The target is a BON domain-containing protein from an unclassified Rhizobium.

Target sequence: MVMPERNFHGLRPQSDLETPNGASLETRVANALAKDGSLDASNIVVIDVNGQITLRGAVSSKAEARRATEVAGSIDGVSSIVNDLEIVAGNG

Starting nanobody, numbered sequentially along the chain: QVQLVESGGGLVQPGGSLRLSCAASGFTFSNYGMNWYRQVPGQGLEWVTSIYRRNLVLYADSVKGRFTVSRDNPKSTVSLQMNSLKPEDTGVYYCMAFSVAPGTTEHWGQGTQVTVSS

This is the structural model for those sequences.
Amino acid sequence: MVMPERNFHGLRPQSDLETPNGASLETRVANALAKDGSLDASNIVVIDVNGQITLRGAVSSKAEARRATEVAGSIDGVSSIVNDLEIVAGNG
Amino acid sequence: QVQLVESGGGLVQPGGSLRLSCAASGFTFSNYGMNWYRQVPGQGLEWVTSIYRRNLVLYADSVKGRFTVSRDNPKSTVSLQMNSLKPEDTGVYYCMAFSVAPGTTEHWGQGTQVTVSS
């Protein structure tokens, strides 16, 4: 398996993998958000403190904000979620 | 065919309790997380609670301590125990199934009416 040559901007997983079991919880959540086709995660920052995930930044709708919490909470190791996302309508 | 059917709604006095149930069929229930939403008169849909495939449960601040969500994977059901009900809890309650697996879509029930009034 060749190691990926490129880092992606914060949320993109390496090109040929599911996020490894050893990856930080923050990275695993960020990768899951990036892969989800029903939201644009490019303006979401994921912060992990001992299993509490804070989602900060911006999404374009309430539906996207809710989807982000659905995705984040689906990742093993997440014990709570703080949704600190702003809704920026018309940014699309 | 995918189906979610809510039941257990009704008329109750303030301070009372109701237990809603959502019966699922047509998909692998244990692979999905479940949400409860409510449509409050004159307002849009409001998220109430989420229960994930594992033990994580999240509640809206307005219902914490009063509502308890649970799931029974062998019976493909999710339940919402609503205690200390208030008039502002009045609305149509919907269950919704979600998954993060590729190619999945959300599934919605038809709703059950809850009315809290003297």
């Amino acid at each position: 398996m060749v190691m990926p040559e490129r880092n992606f901007h914060g949320l993109r997983p390496q090109s040929d993998l599911e996020t490894p079991n050893g990856a930080s919880l923050e990275t695993r959540v960020a990768n899951a958000l990036a892969k989800d086709g029903s939201l644009d995660a490019s303006n979401i920052v994921v912060i992990d403190v001992n299993g509490q995930i804070t989602l900060r930044g911006a999404v374009s709708s309430k539906a996207e904000a809710r989807r982000a919490t659905e995705v984040a909470g689906s990742i093993d190791g997440v014990s709570s979620i703080v949704n600190d996302l702003e809704i920026v309508a018309g940014n699309g | 065919q995918v189906q979610l059917v809510e039941s257990g709604g009704g008329l109750v006095q303030p301070g009372g309790s109701l237990r809603l149930s959502c019966a699922a069929s047509g998909f692998t229930f244990s692979n999905y997380g479940m949400n409860w939403y409510r449509q409050v008169p004159g307002q849009g849909l409001e998220w109430v609670t989420s229960i994930y495939r594992r033990n994580l449960v999240l509640y809206a601040d307005s219902v914490k301590g009063r509502f308890t969500v649970s799931r029974d994977n062998p019976k493909s059901t999710v339940s919402l125990q609503m205690n200390s009900l208030k008039p502002e809890d009045t609305g149509v309650y919907y269950c919704m199934a979600f998954s993060v697996a590729p190619g999945t879509t959300e599934h919605w029930g038809q709703g059950t009416q809850v009315t809290v009034s003297s």

All structures and binding changes described here were computed, and none was measured.

## Design 1

R54S, L56Y and F98L were made together. In the binder's CDR2, R54 formed a salt bridge with target D76 and hydrogen-bonded to the backbone of G73, I75 and V78, while L56 lay against G73 and S79. In CDR3, F98 rested on target E70. The design ranked far lower than the start, with no reliable docked structure. Serine lacks arginine's reach and charge, which may have mattered, but any of the edits could have contributed.

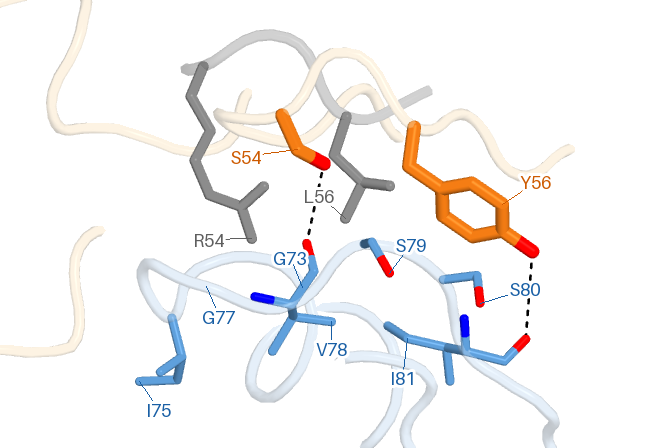
L56Y and R54S near target G73, I75 and G77 to I81, with old side chains gray, new ones orange and target residues blue. Throughout, dashed lines are the polar contacts of just the one model drawn; only those that persist from model to model count as bonds in the text.

## Design 2

G33S in CDR1, R53L in CDR2 and T104I in CDR3 replaced residues that had no steady target contact. Predicted binding improved, and this became the parent sequence. S33 hydrogen-bonded to target S74, L53 lay against D76, and I104 grazed D36 and R67. Binder Y52 traded its hydrogen bond to the T69 backbone for bonds to target R66 and E70, and binder S50 also bonded to R66. This richer polar network may explain the gain, though no single edit can be credited.

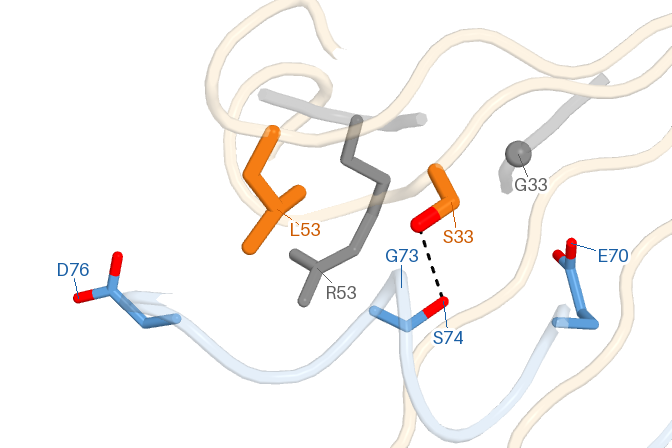
G33S and R53L beside target E70, G73, S74 and D76.

## Design 3

N35Y changed a CDR1 asparagine that hydrogen-bonded to E70, on a target helix. Predicted affinity was far lower, and the binder found no dependable pose. The tyrosine ring was probably too bulky for a site suited to a short polar side chain.

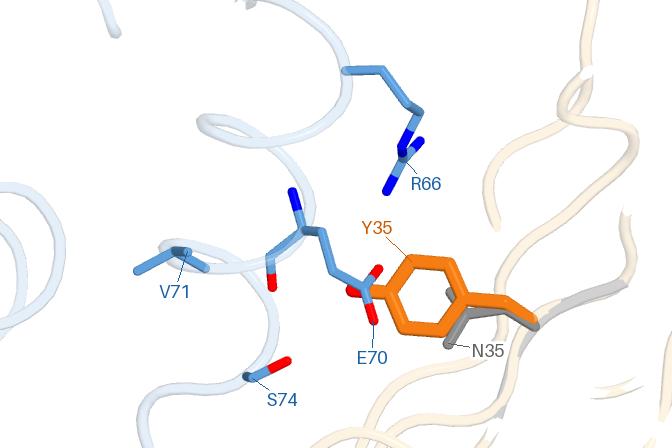
N35Y, overlaid on the parent's pose, with target R66, E70, V71 and S74.

## Design 4

N35K put a positive charge on the same partner of target E70. The result was expected to be a much weaker binder, and its placement was uncertain. Lysine can pair with glutamate, but here it may have been too long, or too near the target's positive R66.

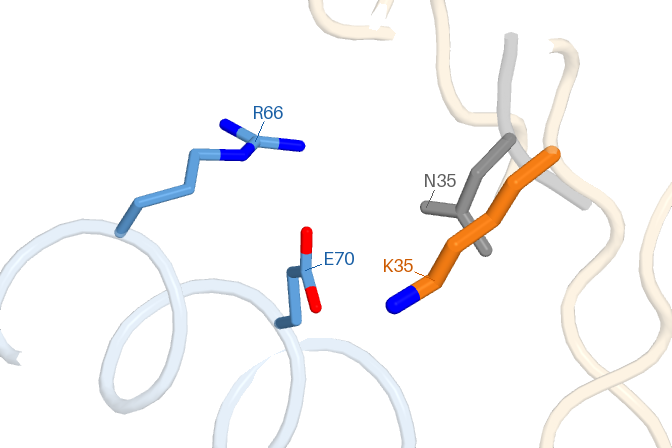
N35K with target R66 and E70.

## Design 5

This design combined R54H, L56Y and E106D. In the parent sequence, binder R54 paired with target D76 and touched G77, L56 covered S79, S80 and I81, and E106 in CDR3 formed a salt bridge with R67. It ranked far lower and did not dock convincingly. Histidine is shorter than arginine and mostly neutral, and aspartate is shorter than glutamate, so both salt bridges may have suffered.

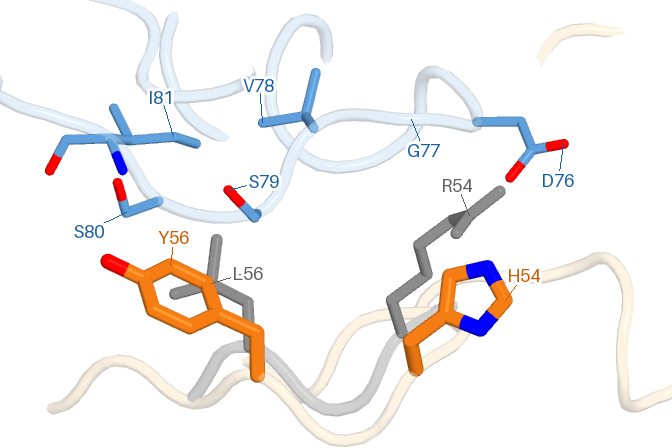
L56Y and R54H, overlaid on the parent's pose, with target D76 to I81.

## Design 6

L56F enlarged the CDR2 side chain lying over target S79, S80 and I81, where a loop runs into a strand. Predicted affinity rose, and the edit joined the parent sequence. F56 kept those contacts and reached target V78 as well. A broad, flat ring likely covered this stretch better than leucine without bringing a polar group to satisfy.

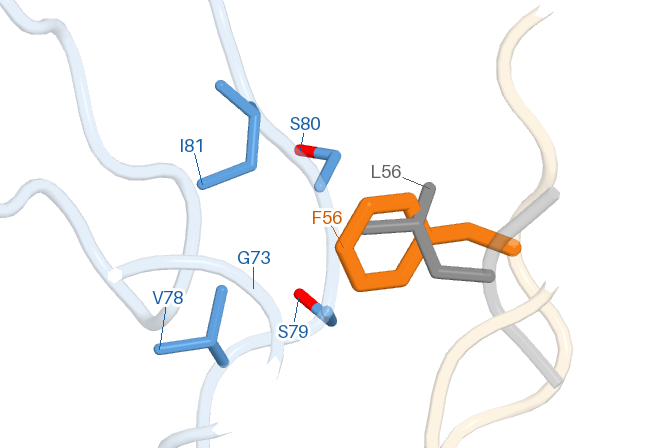
L56F with target G73 and V78 to I81.

## Design 7

F98L removed the CDR3 ring that now lay across the target helix at R67, E70, V71 and S74. Predicted binding was reduced. L98 touched only E70 and V71. Binder N35 and Y52 lost their hydrogen bonds to E70, and S50 lost its bond to R66. Although binder Y37 gained a bond to E70 and V100 reached target A32, these apparently did not compensate. The ring probably both covered the helix and held the neighboring polar network in register.

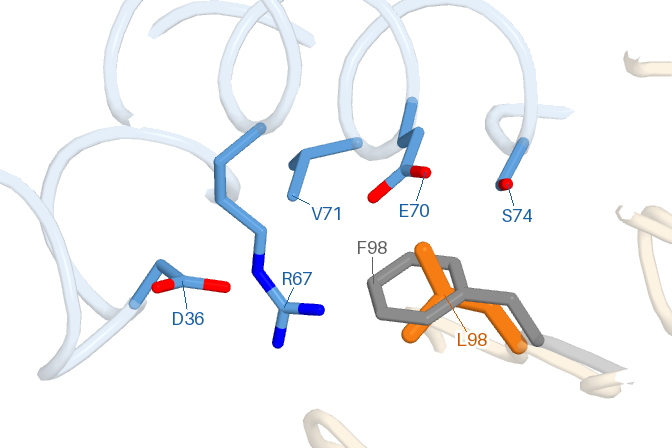
F98L with target D36, R67, E70, V71 and S74.

## Design 8

N35K, F98Q and I104Q altered the binder's hydrogen bond to target E70, its ring on the helix, and its light contact with D36 and R67. The design ranked far lower, with no settled pose. N35K had been very costly alone, so the result said little about either glutamine.

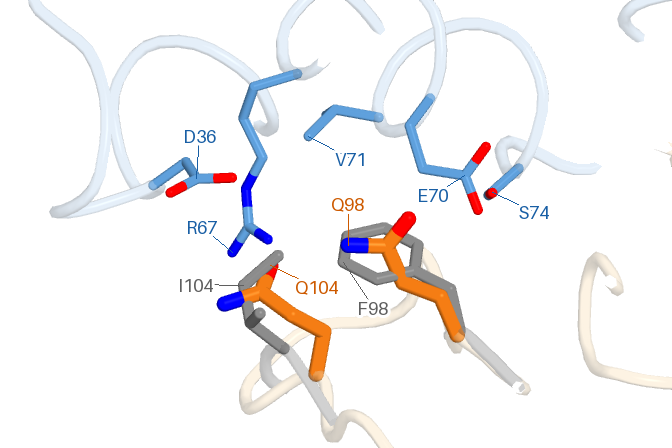
F98Q and I104Q, overlaid on the parent's pose, with target D36, R67, E70, V71 and S74.

## Design 9

L53Q, F56H and F98A came next. Binder L53 brushed target G73, S74 and D76, F56 covered V78 to I81, and F98 lay on the helix. Predicted affinity fell sharply, and no trustworthy complex emerged. Each edit removed nonpolar surface, and their combined loss of packing is a plausible cause.

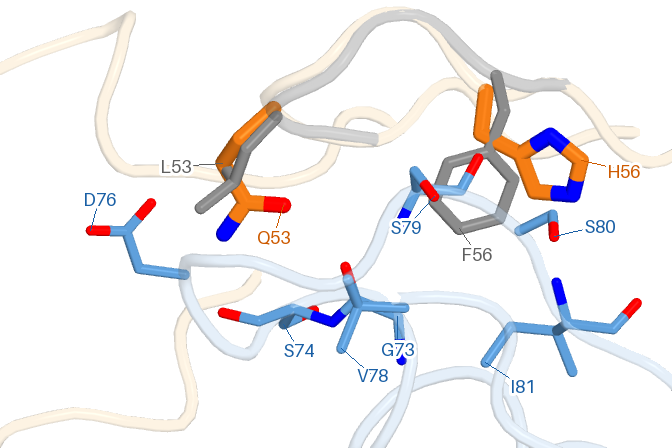
F56H and L53Q, overlaid on the parent's pose, with target G73, S74, D76 and V78 to I81.

## Design 10

The edits were Y52L, V100M and E106Y. Binder Y52 hydrogen-bonded to target R66 and E70 and touched G73, V100 sat against V71, S74 and I75, and E106 paired with R67. A much weaker binder was predicted, without a clear pose. Leucine has no hydroxyl and tyrosine no negative charge, so polar links to the helix were probably lost at both 52 and 106.

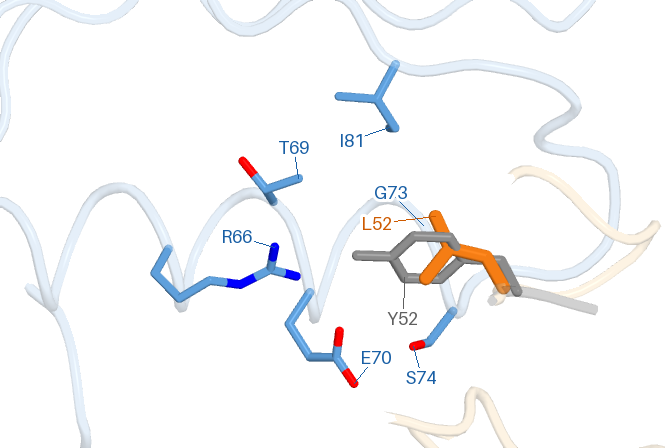
Y52L, overlaid on the parent's pose, with target R66, T69, E70, G73, S74 and I81.

## Design 11

Y52H, F56Y and F98L changed the binder rings facing target R66 and E70, the V78 to I81 stretch, and the helix around V71, respectively. Predicted binding was greatly reduced, and docking was unreliable. F98L had already carried a cost alone, and the shorter histidine may have failed to reach tyrosine's partners.

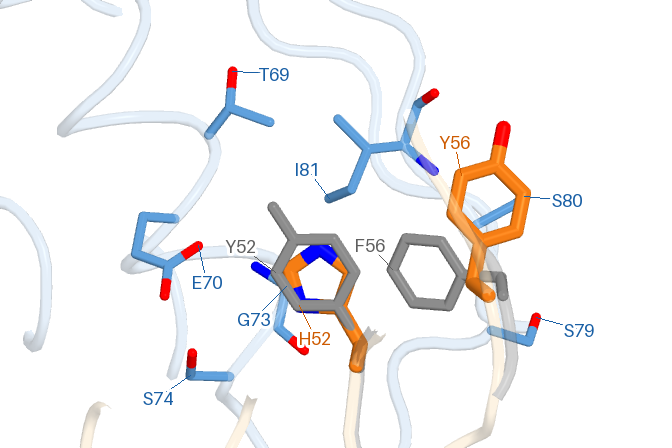
Y52H and F56Y, overlaid on the parent's pose, with target T69, E70, G73, S74 and S79 to I81.

## Design 12

R54T, F98R and V100F replaced the binder's salt bridge partner for target D76 and the CDR3 residues packed around V71 and S74. This combination ranked far lower and had no credible pose. Arginine at 98 may have been repelled by target R67, and phenylalanine at 100 may have crowded the helix, but the effects could not be separated.

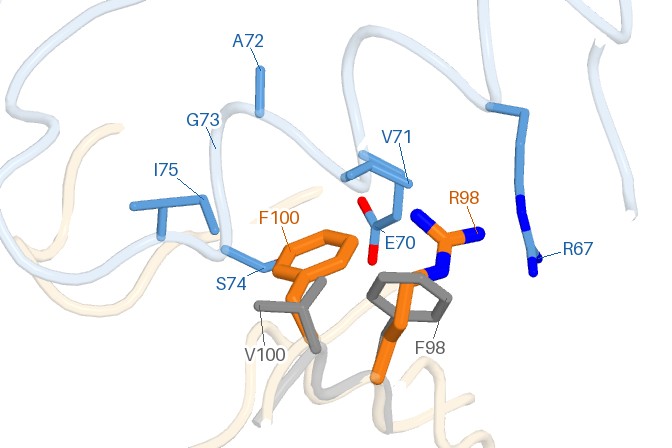
V100F and F98R, overlaid on the parent's pose, with target R67 and E70 to I75.

## Design 13

F98W enlarged the binder ring resting on target R67, E70, V71 and S74. Predicted affinity was much lower, and the binder no longer had a well-defined position. With leucine also ranking below phenylalanine, the site seemed to need a close fit, with too little room for tryptophan.

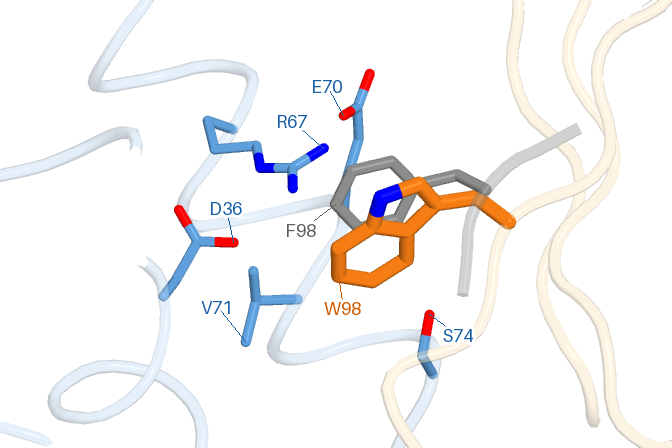
F98W with target D36, R67, E70, V71 and S74.

## Design 14

L53R, P102Y and I104V changed lightly engaged binder residues: L53 near target G73, S74 and D76, P102 in CDR3 near K35, and I104 near D36 and R67. The design ranked far lower. R53 formed a salt bridge with D76, Y102 made no steady contact, and V104 still grazed the same partners. Elsewhere, binder S33 and V100 lost contact with target S74, and S50 lost its bond to R66. The new charge pair apparently could not offset these losses, which might also have reflected a CDR3 reshaped without its proline.

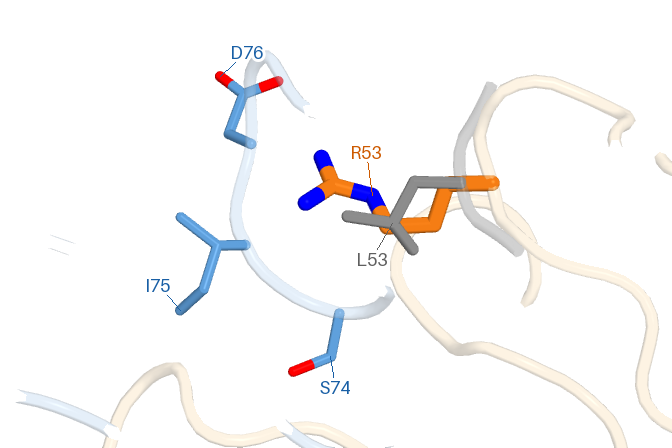
L53R with target S74, I75 and D76.

## Design 15

L53V shortened the binder side chain that skimmed target G73, S74 and D76. It was expected to be a weaker binder. V53 had no steady contact, although binder S33 gained a hydrogen bond to target E70 and F56 reached G73. Leucine's extra reach may have helped, but such light contacts do not fully explain the drop.

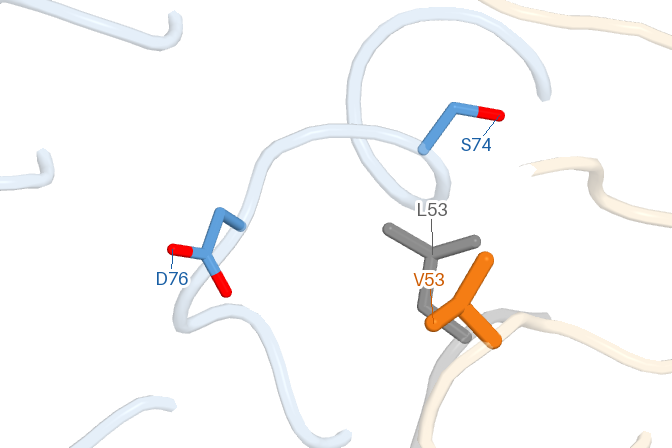
L53V with target S74 and D76.

## Design 16

L53P, L58V and F98S were combined. Binder L53 lightly met the target near D76, L58 in CDR2 grazed R66 and T69, and F98 covered the helix. Predicted binding fell steeply, leaving no consistent pose. Serine could hardly replace the ring's packing, and proline may also have distorted CDR2.

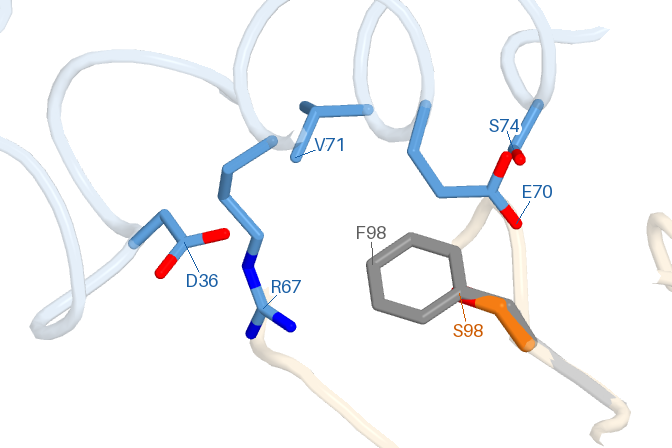
F98S, overlaid on the parent's pose, with target D36, R67, E70, V71 and S74.

## Design 17

F56Y added a hydroxyl to the binder ring covering target V78 to I81. The design ranked lower. Y56 stayed against S79, S80 and I81 and hydrogen-bonded to the I81 backbone, but lost V78, as leucine had also missed it. The hydroxyl may have shifted the ring, and its new bond may not have repaid the cost of shedding water.

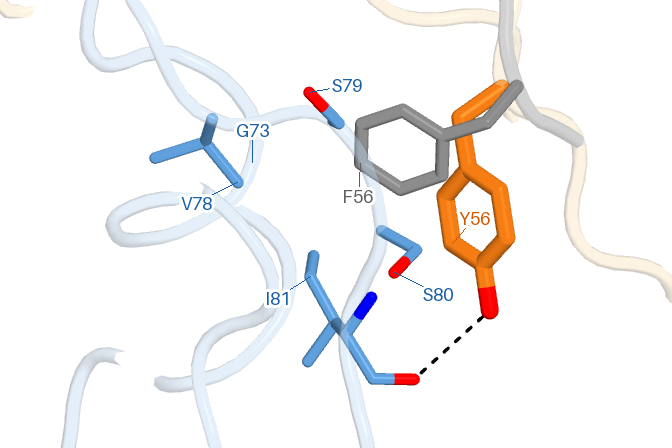
F56Y with target G73 and V78 to I81.

## Design 18

M96D, F98I and I104W all lay in CDR3. Binder M96 just reached target E70, F98 packed along the helix, and I104 brushed D36 and R67. Predicted affinity was far lower, with no reliable complex. An aspartate near E70 could have been repelled, adding to the loss of the ring at 98.

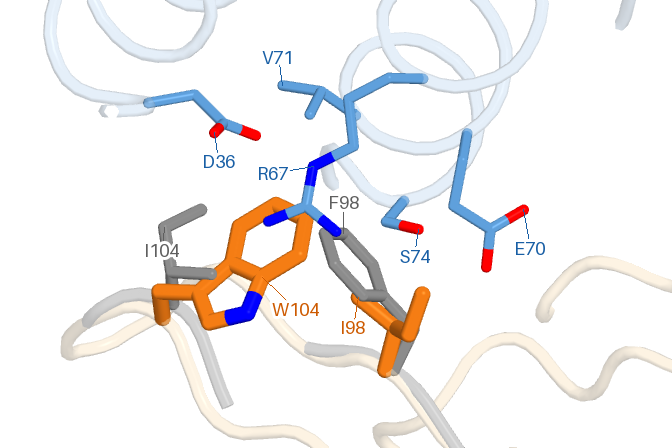
F98I and I104W, overlaid on the parent's pose, with target D36, R67, E70, V71 and S74.

## Design 19

R54T was made with M96Y and P102W. Binder R54 paired with target D76 and lay against G77 and S79, while M96 and P102 only grazed E70 and K35, respectively. Predicted binding was reduced. T54 hydrogen-bonded to the V78 backbone, Y96 lightly touched R67 and E70, and W102 had no steady contact. Binder S33 gained a bond to target E70, while V100 lost V71. The missing salt bridge likely contributed, though the binder could still dock without it.

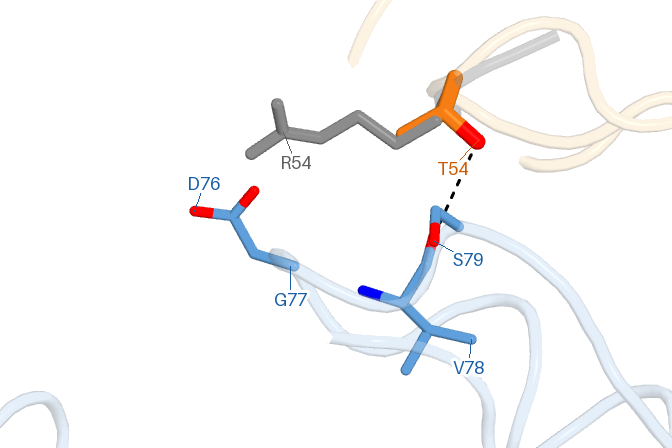
R54T with target D76 to S79.

## What this target wants

Design 6 was the best overall. It carried G33S, R53L, T104I and L56F, ranked far higher than the start, and had a confidently predicted interface.

Final sequence: QVQLVESGGGLVQPGGSLRLSCAASGFTFSNYSMNWYRQVPGQGLEWVTSIYLRNFVLYADSVKGRFTVSRDNPKSTVSLQMNSLKPEDTGVYYCMAFSVAPGITEHWGQGTQVTVSS

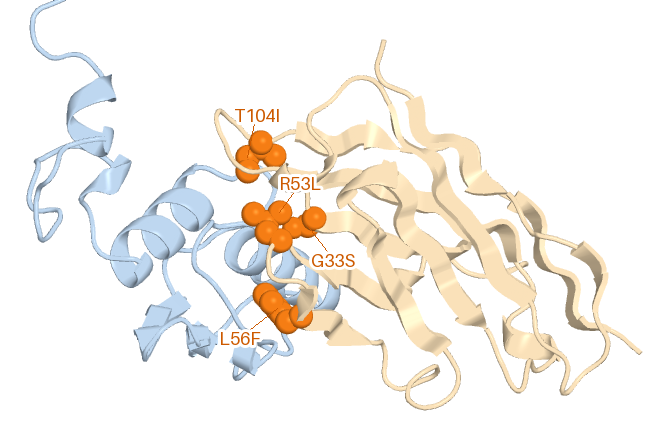
The final complex, with the target pale blue, the binder pale orange and side chains that differ from the start as orange spheres.

The predictions favor a binder that holds the target helix from R66 to S74 and the loop and strand that follow. On the helix, single edits support a short polar asparagine at binder position 35 for target E70 and a closely fitting phenylalanine at 98. Beyond the helix, they support phenylalanine at 56 over target V78 to I81, and leucine over valine at 53.

Other preferences rest on modelled contacts and combined edits, so they are less certain. They include hydroxyls at binder S33 for target S74, at S50 for R66, and at Y52 for R66 and E70. Binder W47 packed against target R66, and the compact V100 against V71, S74 and I75. Opposite charges paired binder R54 with target D76 and binder E106 with target R67.

The predictions argue against long or bulky residues at binder position 35, against shrinking or enlarging the ring at 98, and against adding a hydroxyl at 56. They also disfavor gaining a hydrogen bond or salt bridge at the expense of existing packing and polar contacts.